Replacement trials on a nanobody against ribosomal protein L6

The target is 50S ribosomal protein L6 from Francisella tularensis.

Target sequence: NPVVIPRGVTIKFAAGNKVEVKGAKATLIKTFSTDVTFSVADNVATITPNNNSNNAVAQSGTARAILSNMVEGVSKGF

Starting nanobody, numbered sequentially along the chain: DVQLQESGGGLVQAGGSLRLSCAASGSVSSFDIMGWWRQAPGKEREFVARIYSDGGTDLADSVKGRFTISIDSAENTLALQMNRLKPEDTAVYYCFAVDYNTYWGQGTQVTVSS

Here is the predicted structure of the unmutated complex.
Amino acid sequence: NPVVIPRGVTIKFAAGNKVEVKGAKATLIKTFSTDVTFSVADNVATITPNNNSNNAVAQSGTARAILSNMVEGVSKGF
Amino acid sequence: DVQLQESGGGLVQAGGSLRLSCAASGSVSSFDIMGWWRQAPGKEREFVARIYSDGGTDLADSVKGRFTISIDSAENTLALQMNRLKPEDTAVYYCFAVDYNTYWGQGTQVTVSS
């Protein structure tokens, strides 16, 4: 399930799956499991497990939920 | 639009080495991440390696110690050095790059024979 990136929100990536989400209300930084890969296309972020293991699949779901909350928080506030 | 073109694939015997390259039409310095995924026949694609703009890297557990990822800024290319190759490394290898979008190459075949 992809995460929609609203206008005014930017996402940056750094080593170790450190993700910075910046929006009108806040900037949030979180480090995610390296068993997932973030990708961005057409203002949508997708979180893909790095393989089909149960752990990577579970980590991708967790990462998606957290990223969705971060995007909402930085754009709308908490 | 960014174009990515892989090269360096081929047939190699187990224990051998190959070096993959990925040429980018845009500057490699403009991407937050560049890296490699692979897909073996009949299997889902899987992550291989990525390199970040700060120079840090992540590698899949299955390739750690055998594969090295690097950027050649002068040639404007991403490289994957693959050593001690195994038959299970046989796959199509895809280059990818990320800025605020993700771009993919067409893939290059690597075949490791026993």

All structures and changes in binding described here are computed predictions, not measurements.

1. The first trial is R50Y + N101G + T102Y, and the modelled interaction gets much weaker. In the starting design, CDR2 residue R50 hydrogen-bonds to target N17 and T37 and the backbone of target T34 and V36. In CDR3, N101 bonds to the backbone of target D42, while T102 rests against target S39 and bonds to the target V40 backbone. The variant cannot be placed reliably, and the three effects cannot be separated. The starting design remains the incumbent.

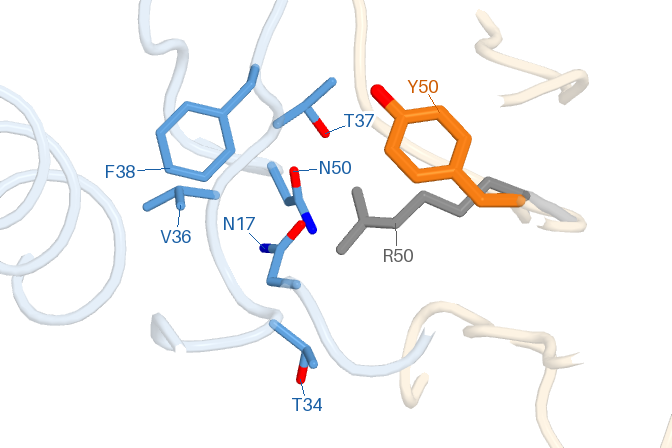
R50Y overlaid on the earlier pose, with the old side chain gray, the new one orange, and target residues including N17, T34, V36 and T37 blue. The close-ups each come from a single predicted structure, whose polar contacts are dashed; the text follows the consensus of the predictions, so the two can differ.

2. T102E leaves the modelled interaction about the same. Glutamate keeps the backbone-to-backbone hydrogen bond with target V40 and trades threonine's other contacts for a hydrogen bond to target S39. Some CDR2 contacts also shift, with binder D58 moving from target T34 to target A15 and G16. Gains and losses apparently balance, and T102 stays.

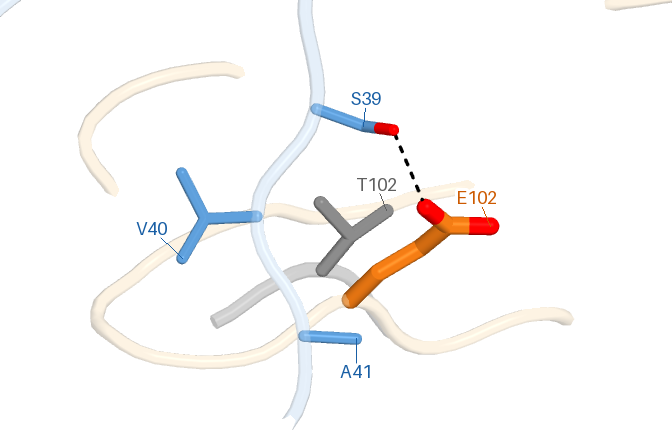
T102E beside target S39, V40 and A41.

3. With R50V + D58E + T102L, the modelled interaction becomes far weaker. No dependable pose emerges. Valine cannot supply the hydrogen bonds of R50, leucine lacks the hydroxyl of T102, and glutamate lengthens a CDR2 side chain that lay against target T34. Any of these could contribute.

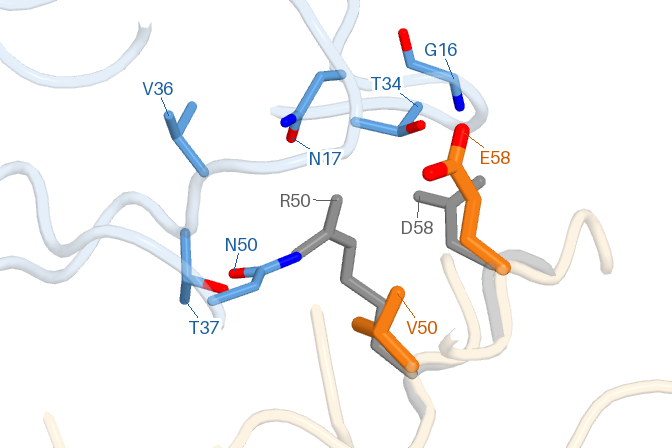
R50V + D58E overlaid on the earlier pose, near target N17, T34, V36 and T37.

4. Y52M, in CDR2, makes the modelled interaction much weaker. The incumbent's tyrosine lies against target F13, A14 and A15 and hydrogen-bonds to the side chain and backbone of target N17. Methionine is flexible and has neither ring nor hydroxyl, but without a reliable pose the cause of the drop stays uncertain.

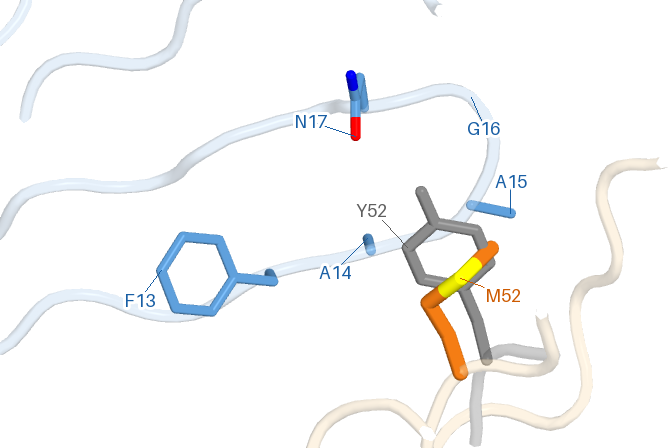
Y52M beside the target stretch from F13 to N17.

5. The modelled interaction gets far weaker with T102Y alone. Threonine sits close to target S39 and V40, where the two backbones pair, and the variant has no well-defined placement. A bulky ring plausibly obstructs that approach. This replacement could by itself account for trial 1, though that does not clear the other two.

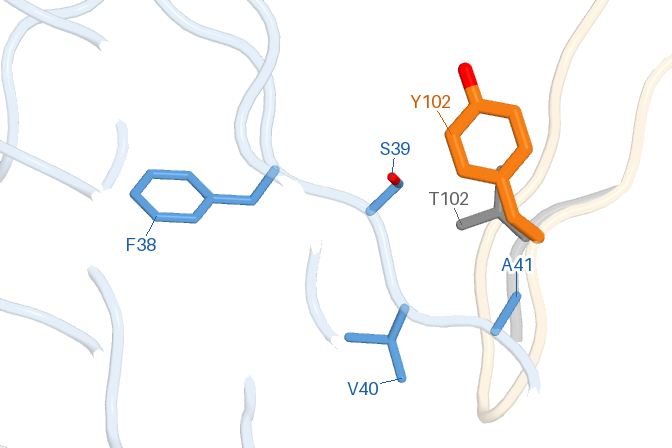
T102Y with target F38, S39, V40 and A41.

6. With Y52A, the modelled interaction gets much stronger. Alanine retains only the contact with target A15, giving up the packing on target F13 and A14 and the hydrogen bonds to target N17. Those contacts appear dispensable, but their loss does not explain the gain. This variant becomes the incumbent.

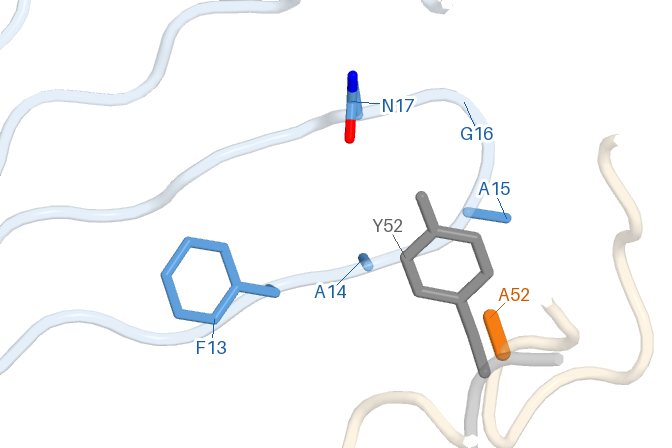
Y52A facing target F13, A14, A15 and N17.

7. D32L, in CDR1, weakens the modelled interaction sharply. In the incumbent, D32 forms a salt bridge with target K12, touches target F13 and hydrogen-bonds to its backbone. Leucine's side chain offers neither charge nor hydrogen bonding, which may be why the variant finds no convincing pose.

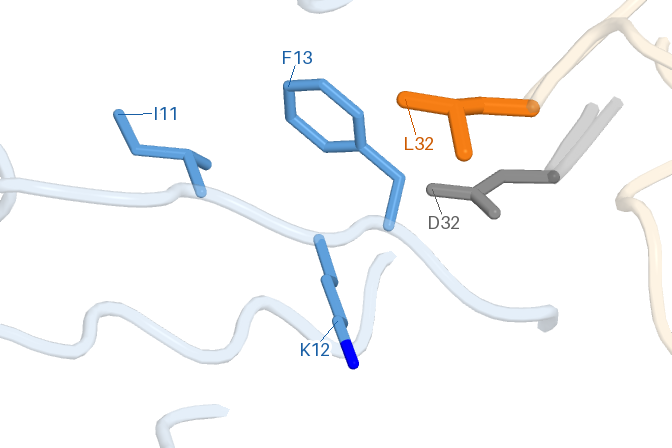
D32L near target I11, K12 and F13.

8. D32S + I33L + T102Y gives a much weaker modelled interaction. The predicted placement is unreliable. Serine removes the charge facing target K12, and leucine reshapes a CDR1 side chain that rested on target F13 and A14. Since T102Y was damaging alone in trial 5, little can be concluded about either CDR1 replacement.

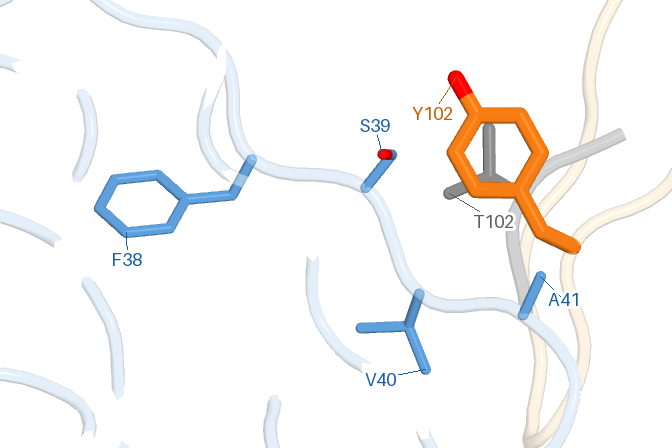
T102Y alongside the target stretch from F38 to A41.

9. After N101P, the modelled interaction is far weaker. In this incumbent N101 only grazes target V40, A41 and D42. Proline still brushes the first two, and binder Y100 gains packing against target V40, so the contacts do not explain the drop. Proline may restrict the CDR3 backbone just before it pairs with the target.

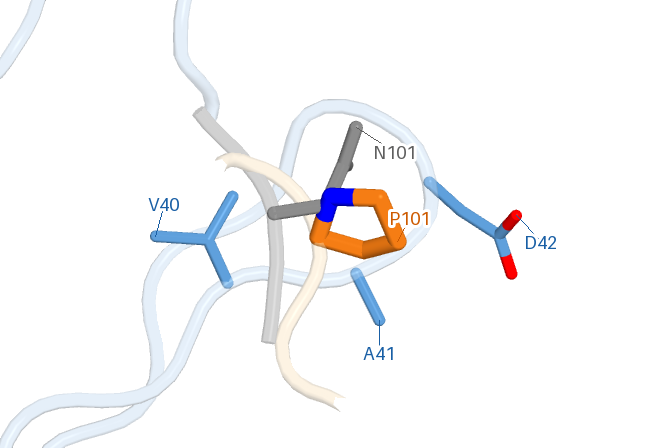
N101P near target V40, A41 and D42.

10. S53N makes no appreciable difference to the modelled interaction. Neither serine nor asparagine holds a steady contact with the target from this CDR2 position, which fits the neutral result. The incumbent keeps S53.

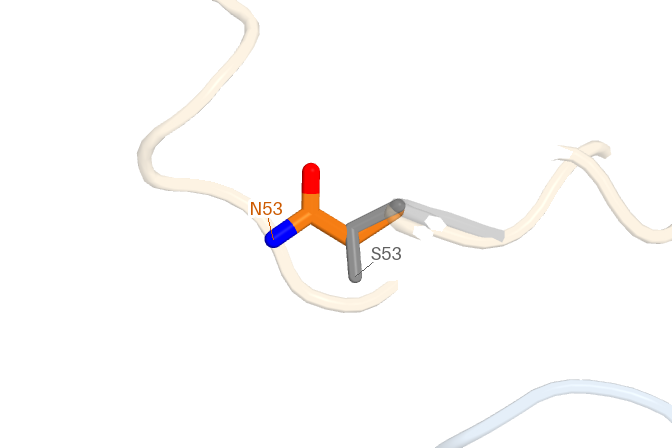
S53N, with no target residue close enough to draw.

11. For D54E + D58K + N101H, the modelled interaction comes out much weaker. Beforehand, CDR2 residue D54 skims target A15, D58 lies against target T34, and N101 makes only glancing contact. All three side chains grow and position 58 reverses charge, but no trustworthy pose shows which change matters.

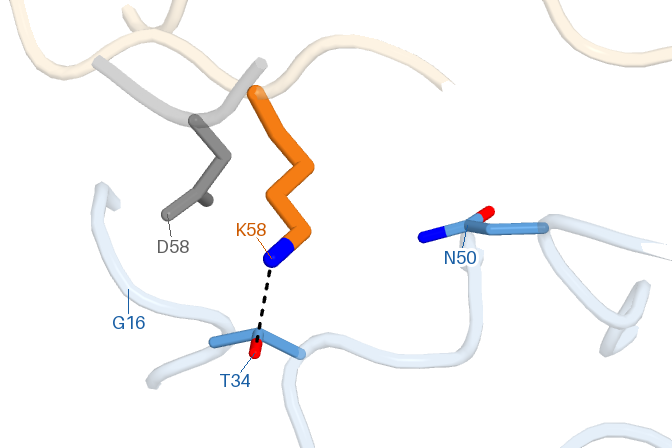
D58K with target G16, T34 and N50.

12. D58H makes the modelled interaction stronger. Histidine keeps the packing against target T34 and adds a hydrogen bond to that residue's backbone. Its ring can donate as well as accept hydrogen bonds, whereas a charged aspartate side chain only accepts, and the added bond is a plausible source of the gain. The incumbent now carries Y52A + D58H.

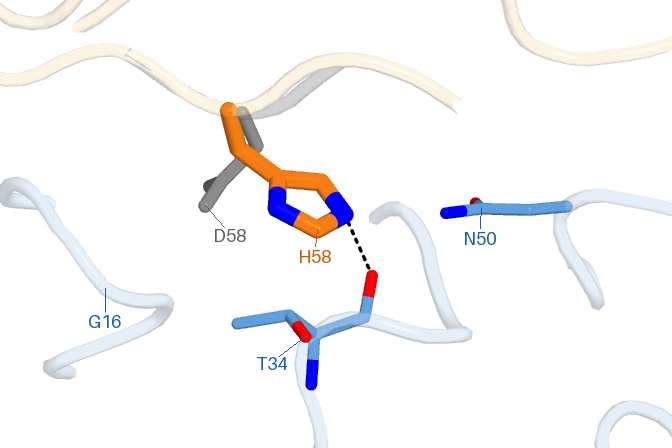
D58H with target G16, T34 and N50.

13. With T102L, the modelled interaction weakens greatly. Threonine's contacts with target S39 and V40 give way to an uncertain pose. Leucine and tyrosine both fare badly here while glutamate is tolerated, suggesting that this site suits a polar side chain without much hydrophobic bulk.

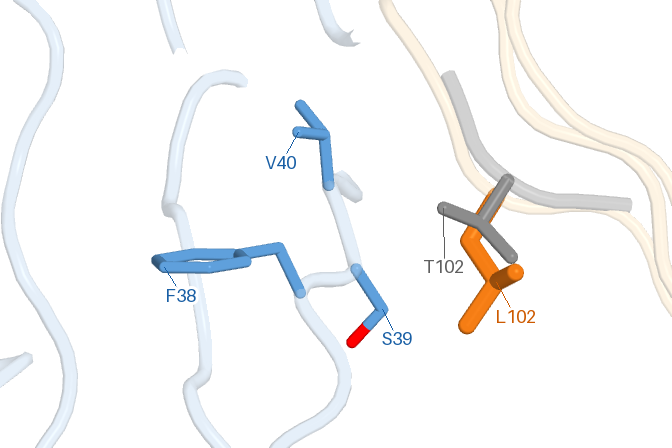
T102L overlaid on the earlier pose, beside target F38, S39 and V40.

14. D54N + V98A + D99E leaves the modelled interaction far weaker. In the incumbent's CDR3, V98 sits against target F13 and D99 grazes target I11 and F13, while D54 in CDR2 just reaches target A15. Shortening V98 may remove useful hydrophobic packing, but the variant has no reliable pose and no trial isolates that replacement.

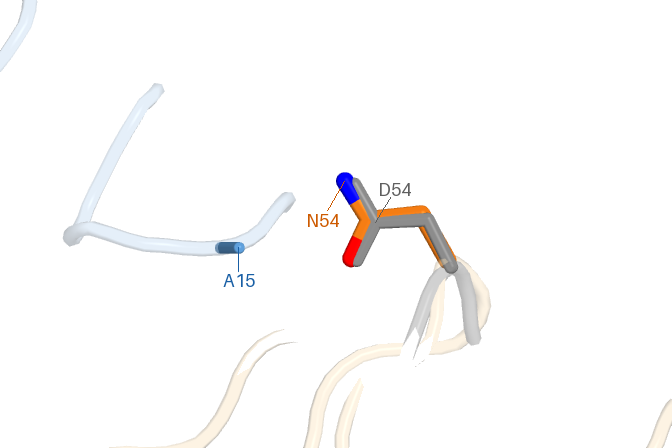
D54N overlaid on the earlier pose, near target A15.

15. The modelled interaction is essentially unchanged by A52Y. The restored tyrosine lies against target A14 and A15 and again hydrogen-bonds to target N17. Binder D54 gains packing and a backbone hydrogen bond at target A15, and binder F96 meets target T37. These additions bring no clear advantage, so A52 stays. The contrast with trial 6 suggests that the effect of position 52 depends on its surroundings, which now include H58.

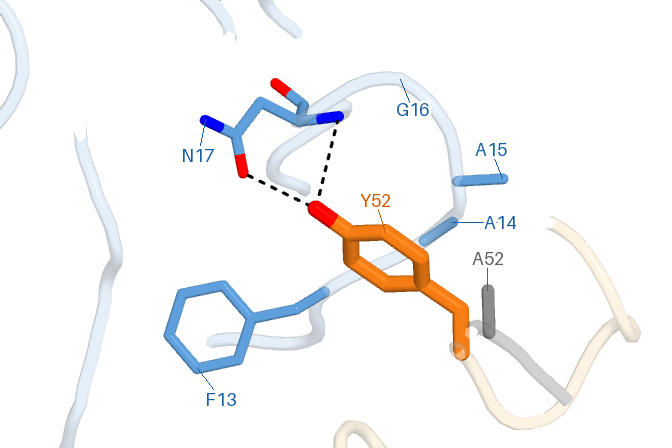
A52Y facing target F13, A14, A15 and N17.

16. S30K, in CDR1, keeps the modelled interaction about level. Neither side chain engages the target steadily, so the added charge seems to find no partner. The replacement is not carried forward.

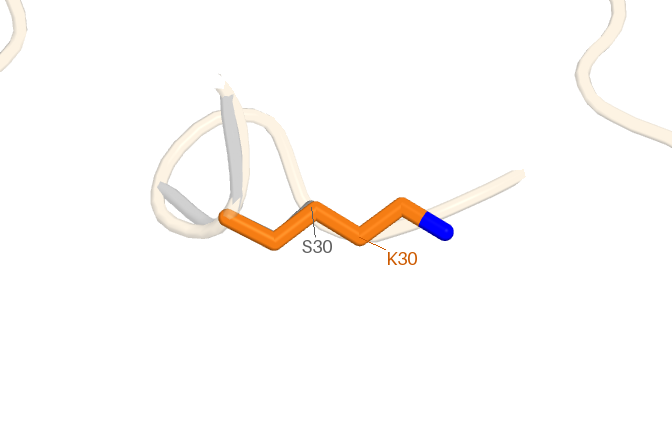
S30K, with no target residue within drawing range.

17. Under R50F, the modelled interaction gets much weaker. Arginine's long, hydrogen-bond-donating side chain links target N17, T34, V36 and T37. Phenylalanine cannot make these bonds, and the variant cannot be positioned with confidence. This single replacement supports the inference, consistent with trials 1 and 3, that the polar network anchors the binder.

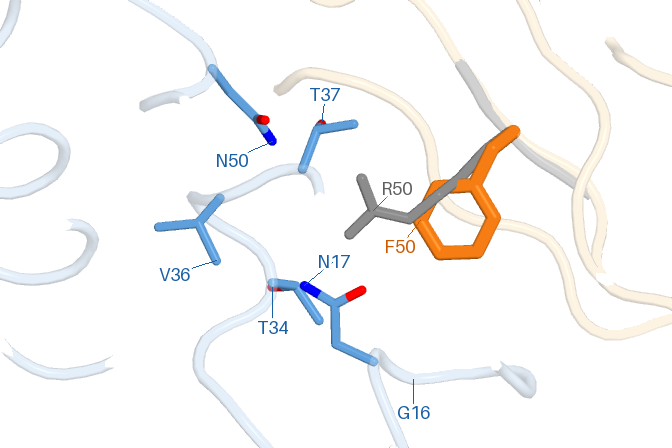
R50F overlaid on the earlier pose, among target N17, T34, V36 and T37.

18. With A52Y + D99G + Y100V, the modelled interaction gets stronger. Y52 adds packing on target A14 and hydrogen bonds to target N17, while G99 and V100 only brush target V40. Binder D54 engages target A15, and framework residue E44 gains a hydrogen bond to target N52. A52Y alone was neutral, which points to the CDR3 replacements or their combination with it, although their own faint contacts do not explain the gain. All three are kept.

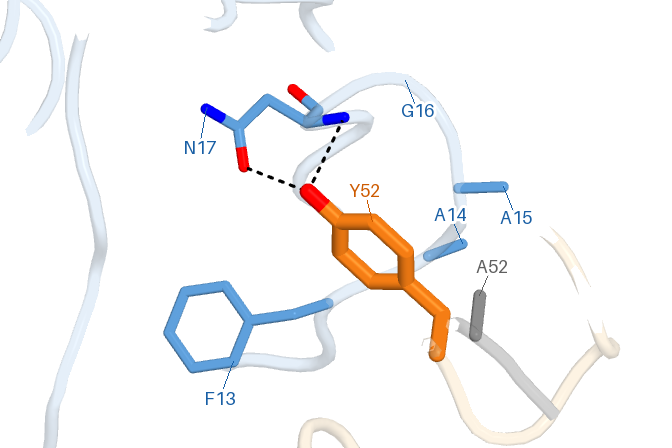
A52Y beside the target stretch from F13 to N17.

The design from trial 18 is the best overall, with a modelled interaction much stronger than the starting design's and a confidently predicted interface. Because position 52 has returned to tyrosine, the net change is D58H + D99G + Y100V.

Final sequence: DVQLQESGGGLVQAGGSLRLSCAASGSVSSFDIMGWWRQAPGKEREFVARIYSDGGTHLADSVKGRFTISIDSAENTLALQMNRLKPEDTAVYYCFAVGVNTYWGQGTQVTVSS

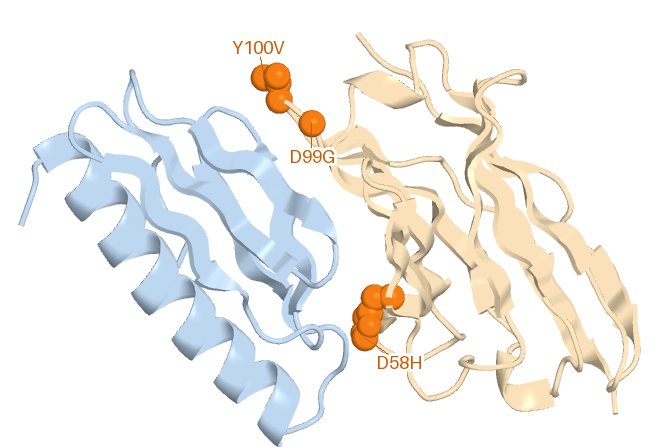
The final complex, with the target pale blue, the binder pale orange, and side chains that differ from the start as orange spheres.

The predictions favor a binder that hydrogen-bonds to this target's exposed backbone. In CDR2, that means arginine at 50, reaching target T34, V36 and T37, and histidine at 58 against target T34. In CDR1 they favor keeping aspartate at 32, which bonds to the target F13 backbone while binder I33 packs alongside; the salt bridge to target K12 is absent from the final model. In CDR3, position 102 pairs with the target V40 backbone and suits threonine or glutamate. Framework W37 and F47, never varied, add contacts around target N50.

Binder position 52 accepts alanine or tyrosine, depending on context, and the smaller G99 and V100 are favored as a set with Y52. Positions 30 and 53 show little effect. The predictions argue against phenylalanine at 50, leucine at 32, methionine at 52, proline at 101, and leucine or tyrosine at 102.